The target is a cupin domain-containing protein from Dysgonomonas.

Target sequence: MDKISSKPFFISNQEPVYTIDKGVTRQFIGYTNDLMTVKVMFEKGAIGYLHKHVHTQSAYIAAGKFEVMINGETKVLIAGDGFLAESNIEHGVVCLESGIIIDTFTPIRKDFYETIKE

Starting nanobody, numbered sequentially along the chain: QVQLVESGGGLVQPGRSLRLSCAASGYDISTSAMAWYRQAPGKQRELVASIFFLGETDYADSVKGRFTISRDNGKNTVYLQMNSLKPEDTAVYYCNVILGGYWGQGTQVTVSS

Backbone model:
Amino acid sequence: MDKISSKPFFISNQEPVYTIDKGVTRQFIGYTNDLMTVKVMFEKGAIGYLHKHVHTQSAYIAAGKFEVMINGETKVLIAGDGFLAESNIEHGVVCLESGIIIDTFTPIRKDFYETIKE
Amino acid sequence: QVQLVESGGGLVQPGRSLRLSCAASGYDISTSAMAWYRQAPGKQRELVASIFFLGETDYADSVKGRFTISRDNGKNTVYLQMNSLKPEDTAVYYCNVILGGYWGQGTQVTVSS
Repeated sequence: MDKISSKPFFISNQEPVYTIDKGVTRQFIGYTNDLMTVKVMFEKGAIGYLHKHVHTQSAYIAAGKFEVMINGETKVLIAGDGFLAESNIEHGVVCLESGIIIDTFTPIRKDFYETIKE
Repeated sequence: QVQLVESGGGLVQPGRSLRLSCAASGYDISTSAMAWYRQAPGKQRELVASIFFLGETDYADSVKGRFTISRDNGKNTVYLQMNSLKPEDTAVYYCNVILGGYWGQGTQVTVSS
């Protein structure tokens, strides 16, 4: 596998913003072959539909308020809270108040990496 | 396995009220966001109202102040109270589990003089 590595610093007002879905955008914070961290911005009412993936995902709520389902259990999370989705655990989110989720994946989300345009 | 059954639709005159019900089985509605959508002939399905895990609600601008979504977790049922009905509210109304993508079969609401 080719060695993948982002630059070492993320300056948010200088990095591209990618539209993922209605009311959902993403910026790439940093990555290597071993992990990827993204900043995901949600408008109120935006939905991260239920899905699963082989990557382990650790998520931190940086701003806003979200209804989060992990493996059939639902909780409301606010700034300072987080969640863990282990490999292939079904999860999804509904944005209740506009906010930001910081997602880290291990290994790298190659599918996300391949959307990067430079 | 998951079933959502809507009821309470019908033909009513403008200005009248209807209450729709959505009875769920195979899914516990108290654990996720629920919604009502509607689809008029020749139009795309549109979101009407949402109710979230802790009871917060949101509405389409066209129905704010006239429609109220609610739920009874003990009956595993979601309601849509529709007041001051207008001809433009004519549609098939669908209940939906937002995160799971489950849909009911719909109930027809017709508002006509």

All complexes here are computer models, and every binding outcome is a prediction drawn from them, not a measurement.

The nanobody's Tyr27, in CDR1, grazes the target's Met69, its Ser32 brushes Glu67 and Thr74, and its Ile98, in CDR3, rests against Ile47. True or false: p.Tyr27His, p.Ser32Lys and p.Ile98Leu together change predicted binding very little? False; it deteriorates. The variant has no reliable pose, and the loss cannot be assigned to any one mutation. The starting sequence remains the working design.

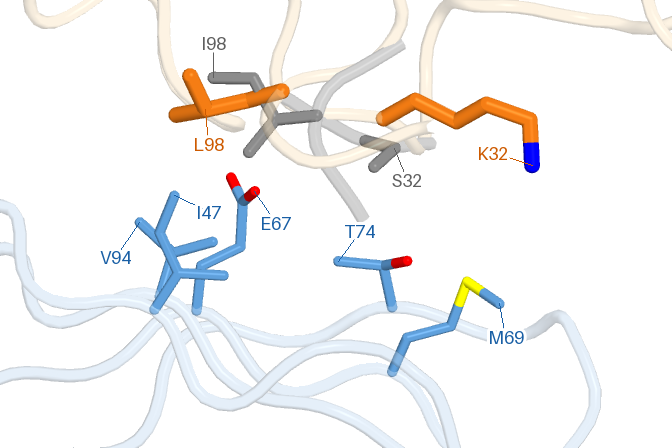
Mutations p.Ile98Leu and p.Ser32Lys are laid onto the earlier pose near target Ile47, Glu67 and Thr74, with old side chains gray, new ones orange and target residues blue. Throughout, dashed lines are the polar contacts of just the one model drawn; only those that persist from model to model count as bonds in the text.

In CDR2, Glu56 forms a salt bridge with the target's Lys65. Does p.Glu56Asp raise predicted binding? It doesn't; binding is about flat, and the mutation is set aside. The shorter aspartate hardly reaches Lys65, which suggests that this bridge contributes little.

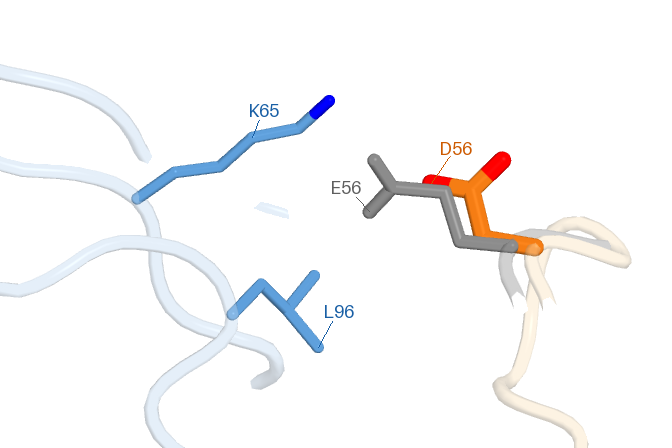
Mutation p.Glu56Asp is shown with target Lys65 and Leu96.

Tyr27 has only its glancing contact with target Met69. True or false: p.Tyr27Phe makes the nanobody a weaker predicted binder? True, and tyrosine stays. Removing just the hydroxyl leaves no dependable pose, a result so light a contact does not explain.

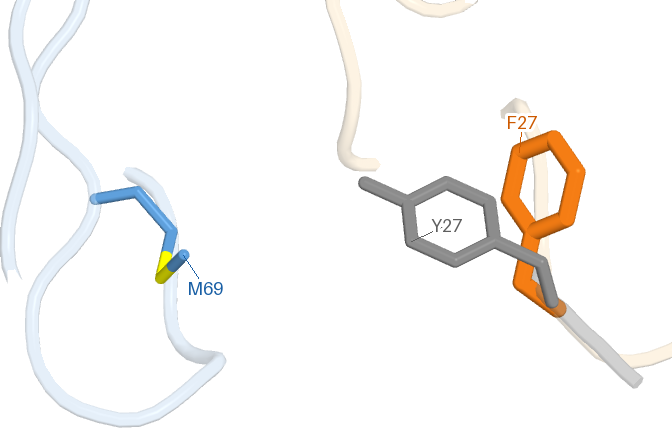
Mutation p.Tyr27Phe is shown with target Met69.

Ala33 makes a backbone hydrogen bond to the target's Glu67, Leu54 leans on Val76, and Leu99 nestles against Leu50, Gly92, Val93 and Val94. Are p.Ala33Val, p.Leu54Phe and p.Leu99Phe jointly deleterious in the model? Yes, and all are dropped. No convincing pose emerges. Each adds bulk at an existing contact, so crowding is plausible, though its location is unclear.

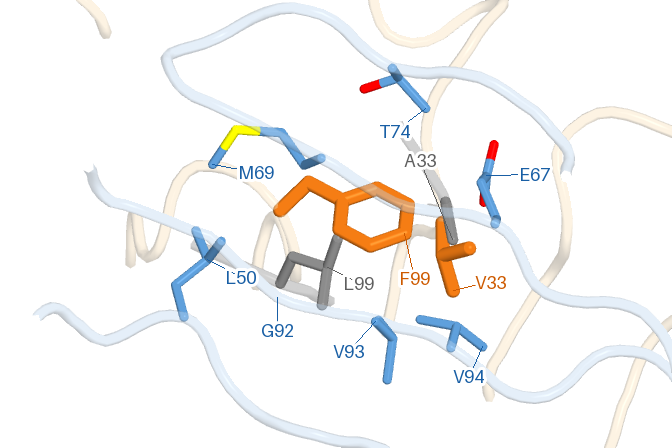
Mutations p.Leu99Phe and p.Ala33Val are shown with target Leu50, Glu67 and Gly92 to Val94.

Ile98 lies against Ile47 on a target strand. Is there any binding benefit from p.Ile98Met? Yes, a predicted benefit, and it joins the working design. Methionine keeps the Ile47 contact, while neighboring Leu99 now also reaches the target's Met69. A flexible, unbranched side chain may let CDR3 settle more snugly on this hydrophobic surface.

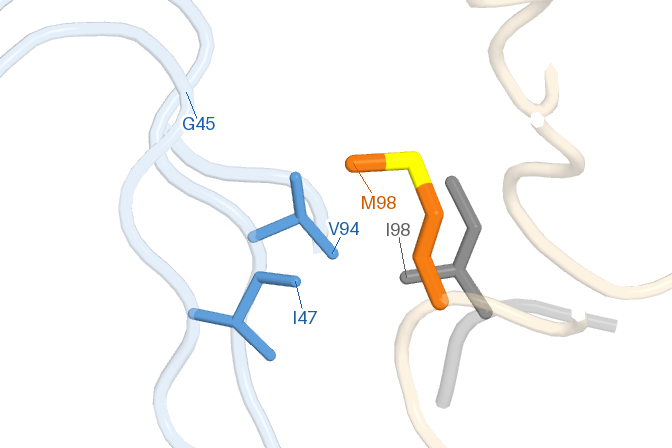
Mutation p.Ile98Met is shown with target Gly45, Ile47 and Val94.

Gly100, in CDR3, just skims Leu50 in a target loop. True or false: p.Gly100Asp leaves predicted binding nearly unchanged? False; it deteriorates sharply, and glycine is kept. The model finds no trustworthy pose. A negative charge may be unwelcome beside this part of the target.

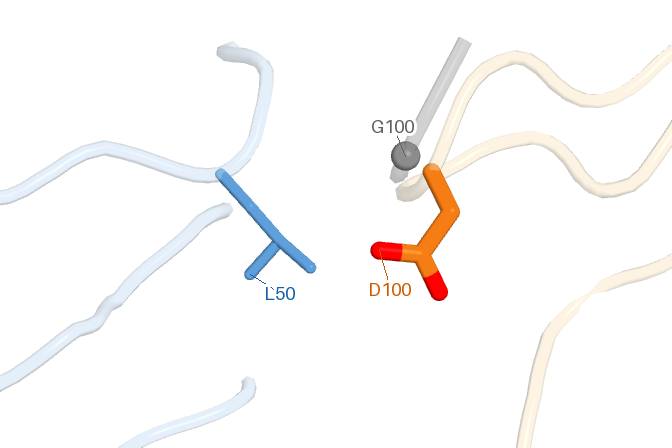
Mutation p.Gly100Asp is shown with target Leu50.

Leu99 shares a backbone-to-backbone hydrogen bond with target Leu50 and sits against Leu50, Met69 and Gly92 to Val94. Does p.Leu99Phe alone raise predicted binding? It doesn't; it lowers it greatly, with no reliable pose. Leucine stays, perhaps because an aliphatic side chain follows the contours of this patch better than a flat ring.

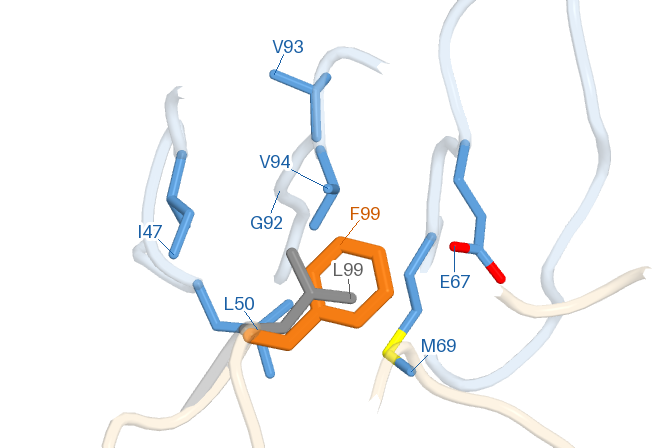
Mutation p.Leu99Phe is shown with target Leu50, Met69 and Gly92 to Val94.

Phe52, in CDR2, covers the target's Val94 and Leu96. True or false: p.Phe52Arg weakens the modeled binding? True; it becomes much weaker, and the mutation is discarded. No firm pose remains. These nonpolar strand residues probably favor a broad aromatic face over a flexible, charged chain.

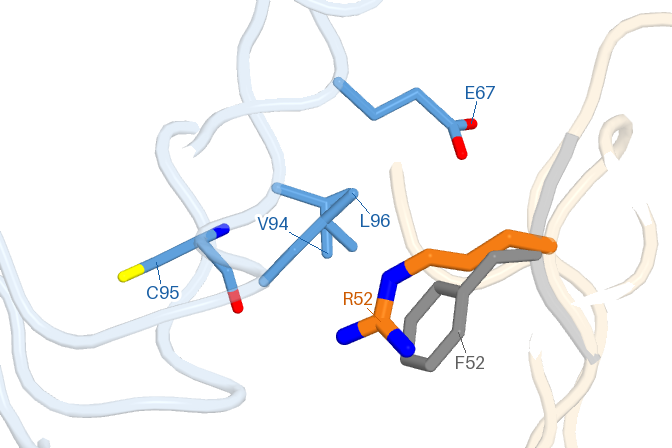
Mutation p.Phe52Arg is laid onto the earlier pose near target Val94 and Leu96.

Thr31 makes a backbone hydrogen bond to target Thr74. Phe53 makes one to Glu67 and lies against Glu67 and Thr74, while Leu99 holds its hydrophobic patch. Is the combination of p.Thr31Asn, p.Phe53His and p.Leu99Trp predicted to be deleterious? Yes, so it is not kept.

Asn31 only brushes Glu67 and Thr74, His53 shifts to Val76, and Leu54 loses its own hold on Val76. Trp99 retains leucine's contacts, so a large ring can fit there. The lost hydrogen bonds are a likely cost, but this round cannot separate the mutations.

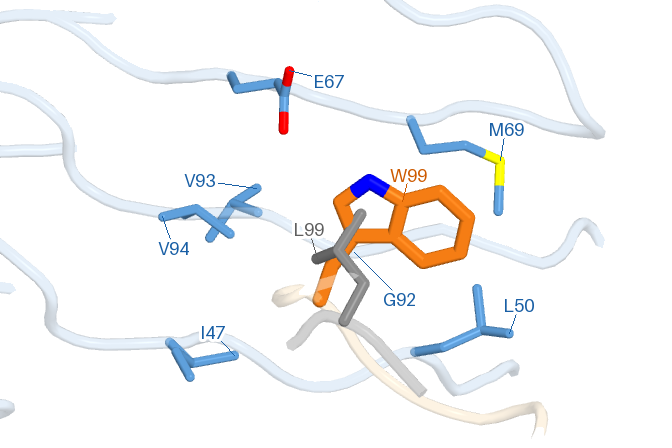
Mutation p.Leu99Trp is shown with target Leu50, Met69 and Gly92 to Val94.

Leu99 still touches target Leu50, Met69 and Gly92 to Val94. Is there any gain from p.Leu99Ile? Yes, a predicted one, and the working design now carries Met98 and Ile99. Isoleucine preserves the backbone bond to Leu50 and the packing, except against Met69. Its branching may suit the local backbone, but the contacts alone do not account for the gain.

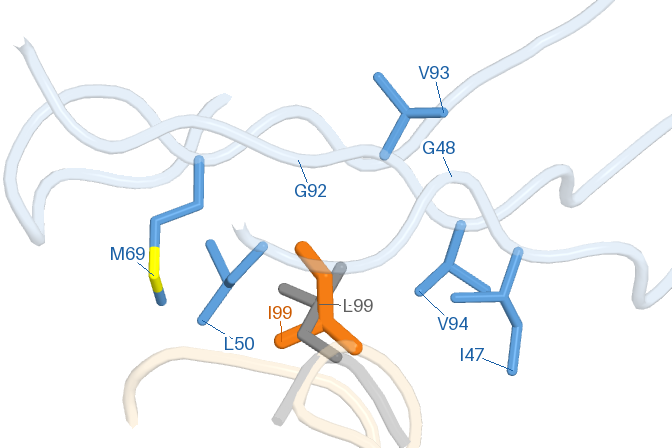
Mutation p.Leu99Ile is shown with target Leu50, Met69 and Gly92 to Val94.

Met98 now meets the target's Ile47 and Val94, Ile99 binds Leu50 and Gly92 to Val94, and Gly100 grazes Tyr49 and Leu50. True or false: p.Met98Ile, p.Ile99Leu and p.Gly100Glu have little computed effect on binding? False; it deteriorates badly, with no credible pose, and none is retained. The set undoes both earlier gains and again puts an acid at position 100, and either could contribute.

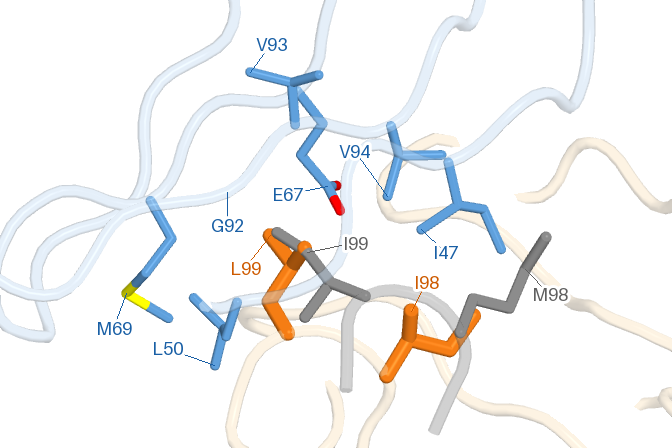
Mutations p.Ile99Leu and p.Met98Ile are shown with target Ile47, Leu50 and Gly92 to Val94.

In the working design, Phe52 rests on target Leu96. Does p.Phe52Leu raise predicted binding? It doesn't; it lowers it steeply, so phenylalanine stays. Leucine still touches Leu96, and Ile99 picks up Met69, but Leu54 comes away from Val76. Hydrophobicity alone seems insufficient here, and the ring may help position the rest of CDR2.

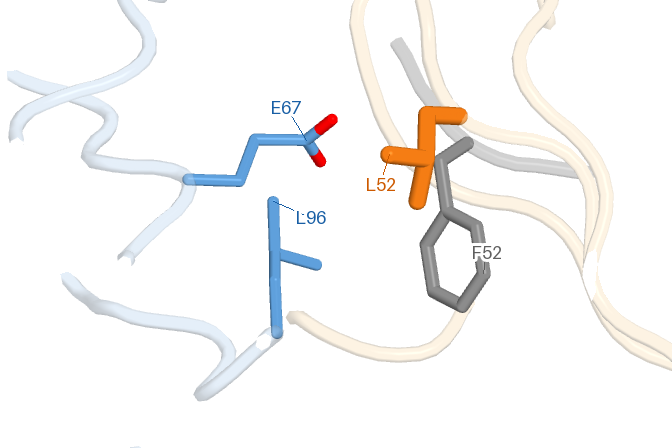
Mutation p.Phe52Leu is shown with target Glu67 and Leu96.

Asp28, in CDR1, has no lasting target contact. Ile99 occupies the patch around Leu50, and Gly100 skims Tyr49 and Leu50. True or false: p.Asp28Ser, p.Ile99Leu and p.Gly100Arg give a weaker predicted binder? True, and the working design stands.

Ser28 stays clear of the target, Leu99 regains Met69, Arg100 lies against Leu50 and forms a salt bridge with Glu90, and Glu56 pairs with Lys65 again. These attractive contacts do not explain the decline. The target's Glu90 does, however, suggest why acids fare poorly at position 100.

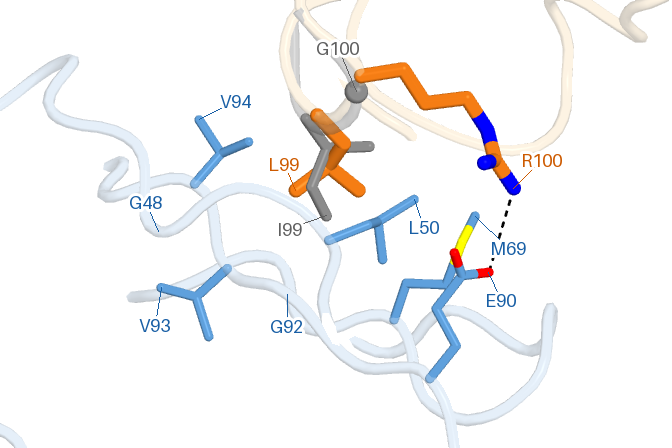
Mutations p.Ile99Leu and p.Gly100Arg are shown with target Leu50, Met69 and Glu90.

Ile99 and Gly100 have those same starting contacts, and Gly101 lightly touches target Tyr49. Are p.Ile99Leu, p.Gly100Arg and p.Gly101Pro together deleterious in the model? No; they are advantageous, and all join Met98 in the working design.

The Leu99 contact with Met69, the Arg100 contacts with Leu50 and Glu90, and the Glu56 bridge to Lys65 all recur. In addition, Pro101 sits against Tyr49. Proline pairs well with aromatic rings and may stiffen CDR3. This variant also keeps Asp28, unlike the previous one, so proline cannot take sole credit.

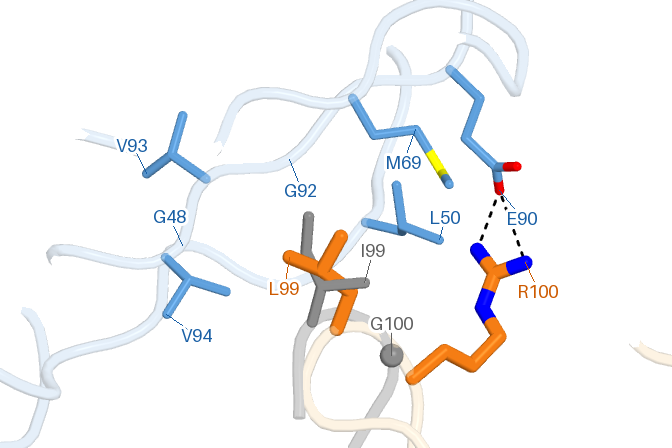
Mutations p.Ile99Leu and p.Gly100Arg are shown with target Leu50, Glu90 and Gly92 to Val94.

Asp28 still makes no steady contact with the target. Is there any predicted benefit from p.Asp28Thr? No benefit and no clear harm, so aspartate remains. Threonine also stays off the target, consistent with a position outside the interface.

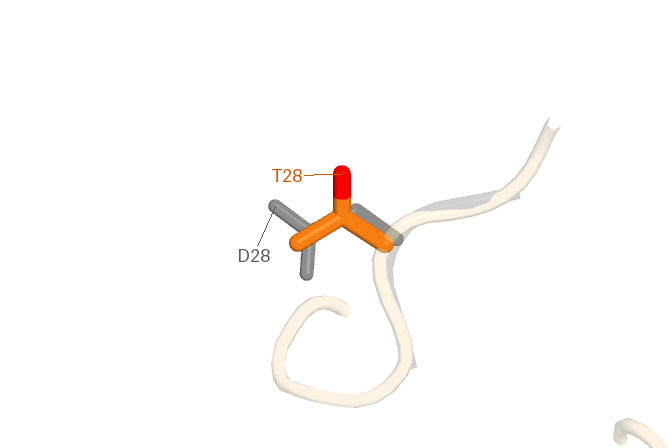
Mutation p.Asp28Thr is shown, with no target residue close enough to draw.

Tyr27 grazes target Met69, Phe53 engages Glu67 and Thr74, and Asp58, in CDR2, now forms a salt bridge with Lys44. True or false: p.Tyr27Arg, p.Phe53Leu and p.Asp58Val barely alter predicted binding? False; it deteriorates severely, and the set is rejected. No dependable pose is found. Two aromatic rings and a charge pair disappear at once, so the cause is unresolved.

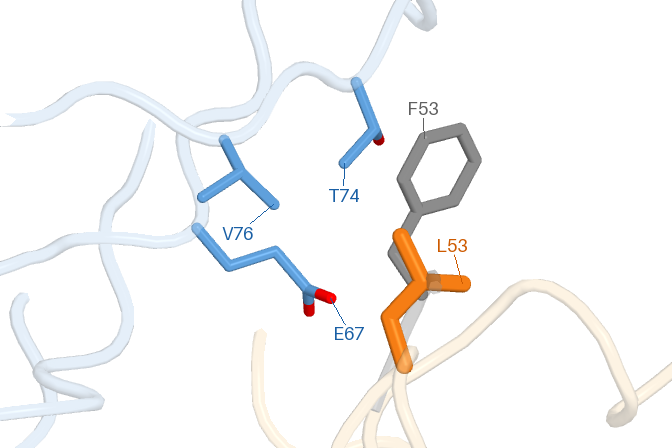
Mutation p.Phe53Leu is shown with target Glu67, Thr74 and Val76.

Asp58 pairs with Lys44 in a target loop. Does p.Asp58Trp raise predicted binding? It doesn't; it lowers it markedly, leaving no reliable pose, and aspartate is kept. Tryptophan is bulky and cannot balance the lysine's charge, which suggests that a small acid matters here.

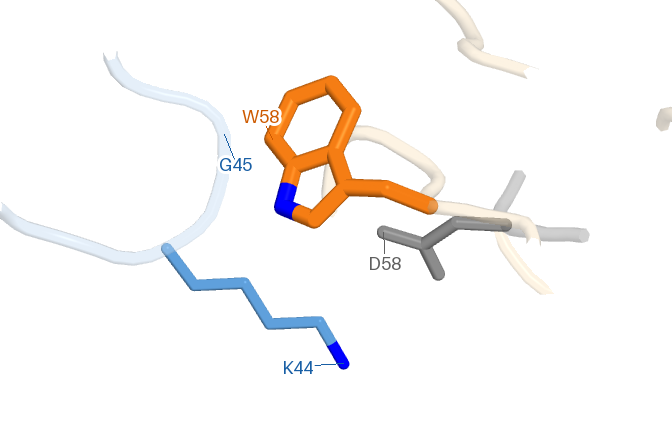
Mutation p.Asp58Trp is shown with target Lys44 and Gly45.

Ser32 brushes the target's Glu67, Met69 and Thr74, Asp58 bridges to Lys44, and Arg100 touches Leu50 and bridges to Glu90. True or false: p.Ser32Ala, p.Asp58Arg and p.Arg100Asn weaken predicted binding? True, and by a wide margin, so they are dropped. No convincing pose survives. Neither of these salt bridges can form, and Arg58 may repel Lys44, though the individual effects are unknown.

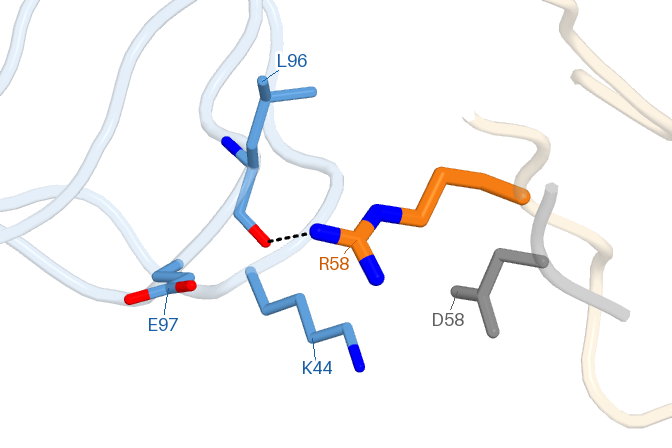
Mutation p.Asp58Arg is shown with target Lys44, Leu96 and Glu97.

The best design overall carries p.Ile98Met, p.Gly100Arg and p.Gly101Pro. It is predicted to bind far better than the start, with moderate confidence in its modeled interface.

Final sequence: QVQLVESGGGLVQPGRSLRLSCAASGYDISTSAMAWYRQAPGKQRELVASIFFLGETDYADSVKGRFTISRDNGKNTVYLQMNSLKPEDTAVYYCNVMLRPYWGQGTQVTVSS

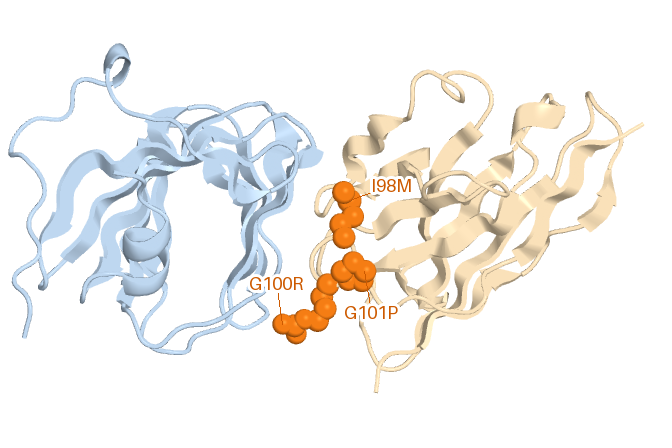
The whole final complex shows the target in pale blue, the nanobody in pale orange and the changed side chains as orange spheres.

For this target, the predictions favor a hydrophobic CDR3: methionine at 98 against the target's Ile47 and Val94, and a branched aliphatic residue at 99 against Leu50 and Gly92 to Val94. Isoleucine outperforms leucine there as a single change, though the best design uses leucine. Arginine at 100, facing Glu90, and proline at 101, against Tyr49, are favored as a set.

Elsewhere in the nanobody, the predictions favor keeping aromatic Phe52 over target Leu96, acidic Asp58 opposite Lys44, and Tyr27. Thr31, Ala33, Phe53 and Leu54 hold the target's Glu67, Thr74 and Val76, but are only changed in groups. Positions 28 and 56 tolerate the modest swaps tried. The models argue against an acid at 100, phenylalanine at 99 or 27, and giving up the ring at 52 or the negative charge at 58.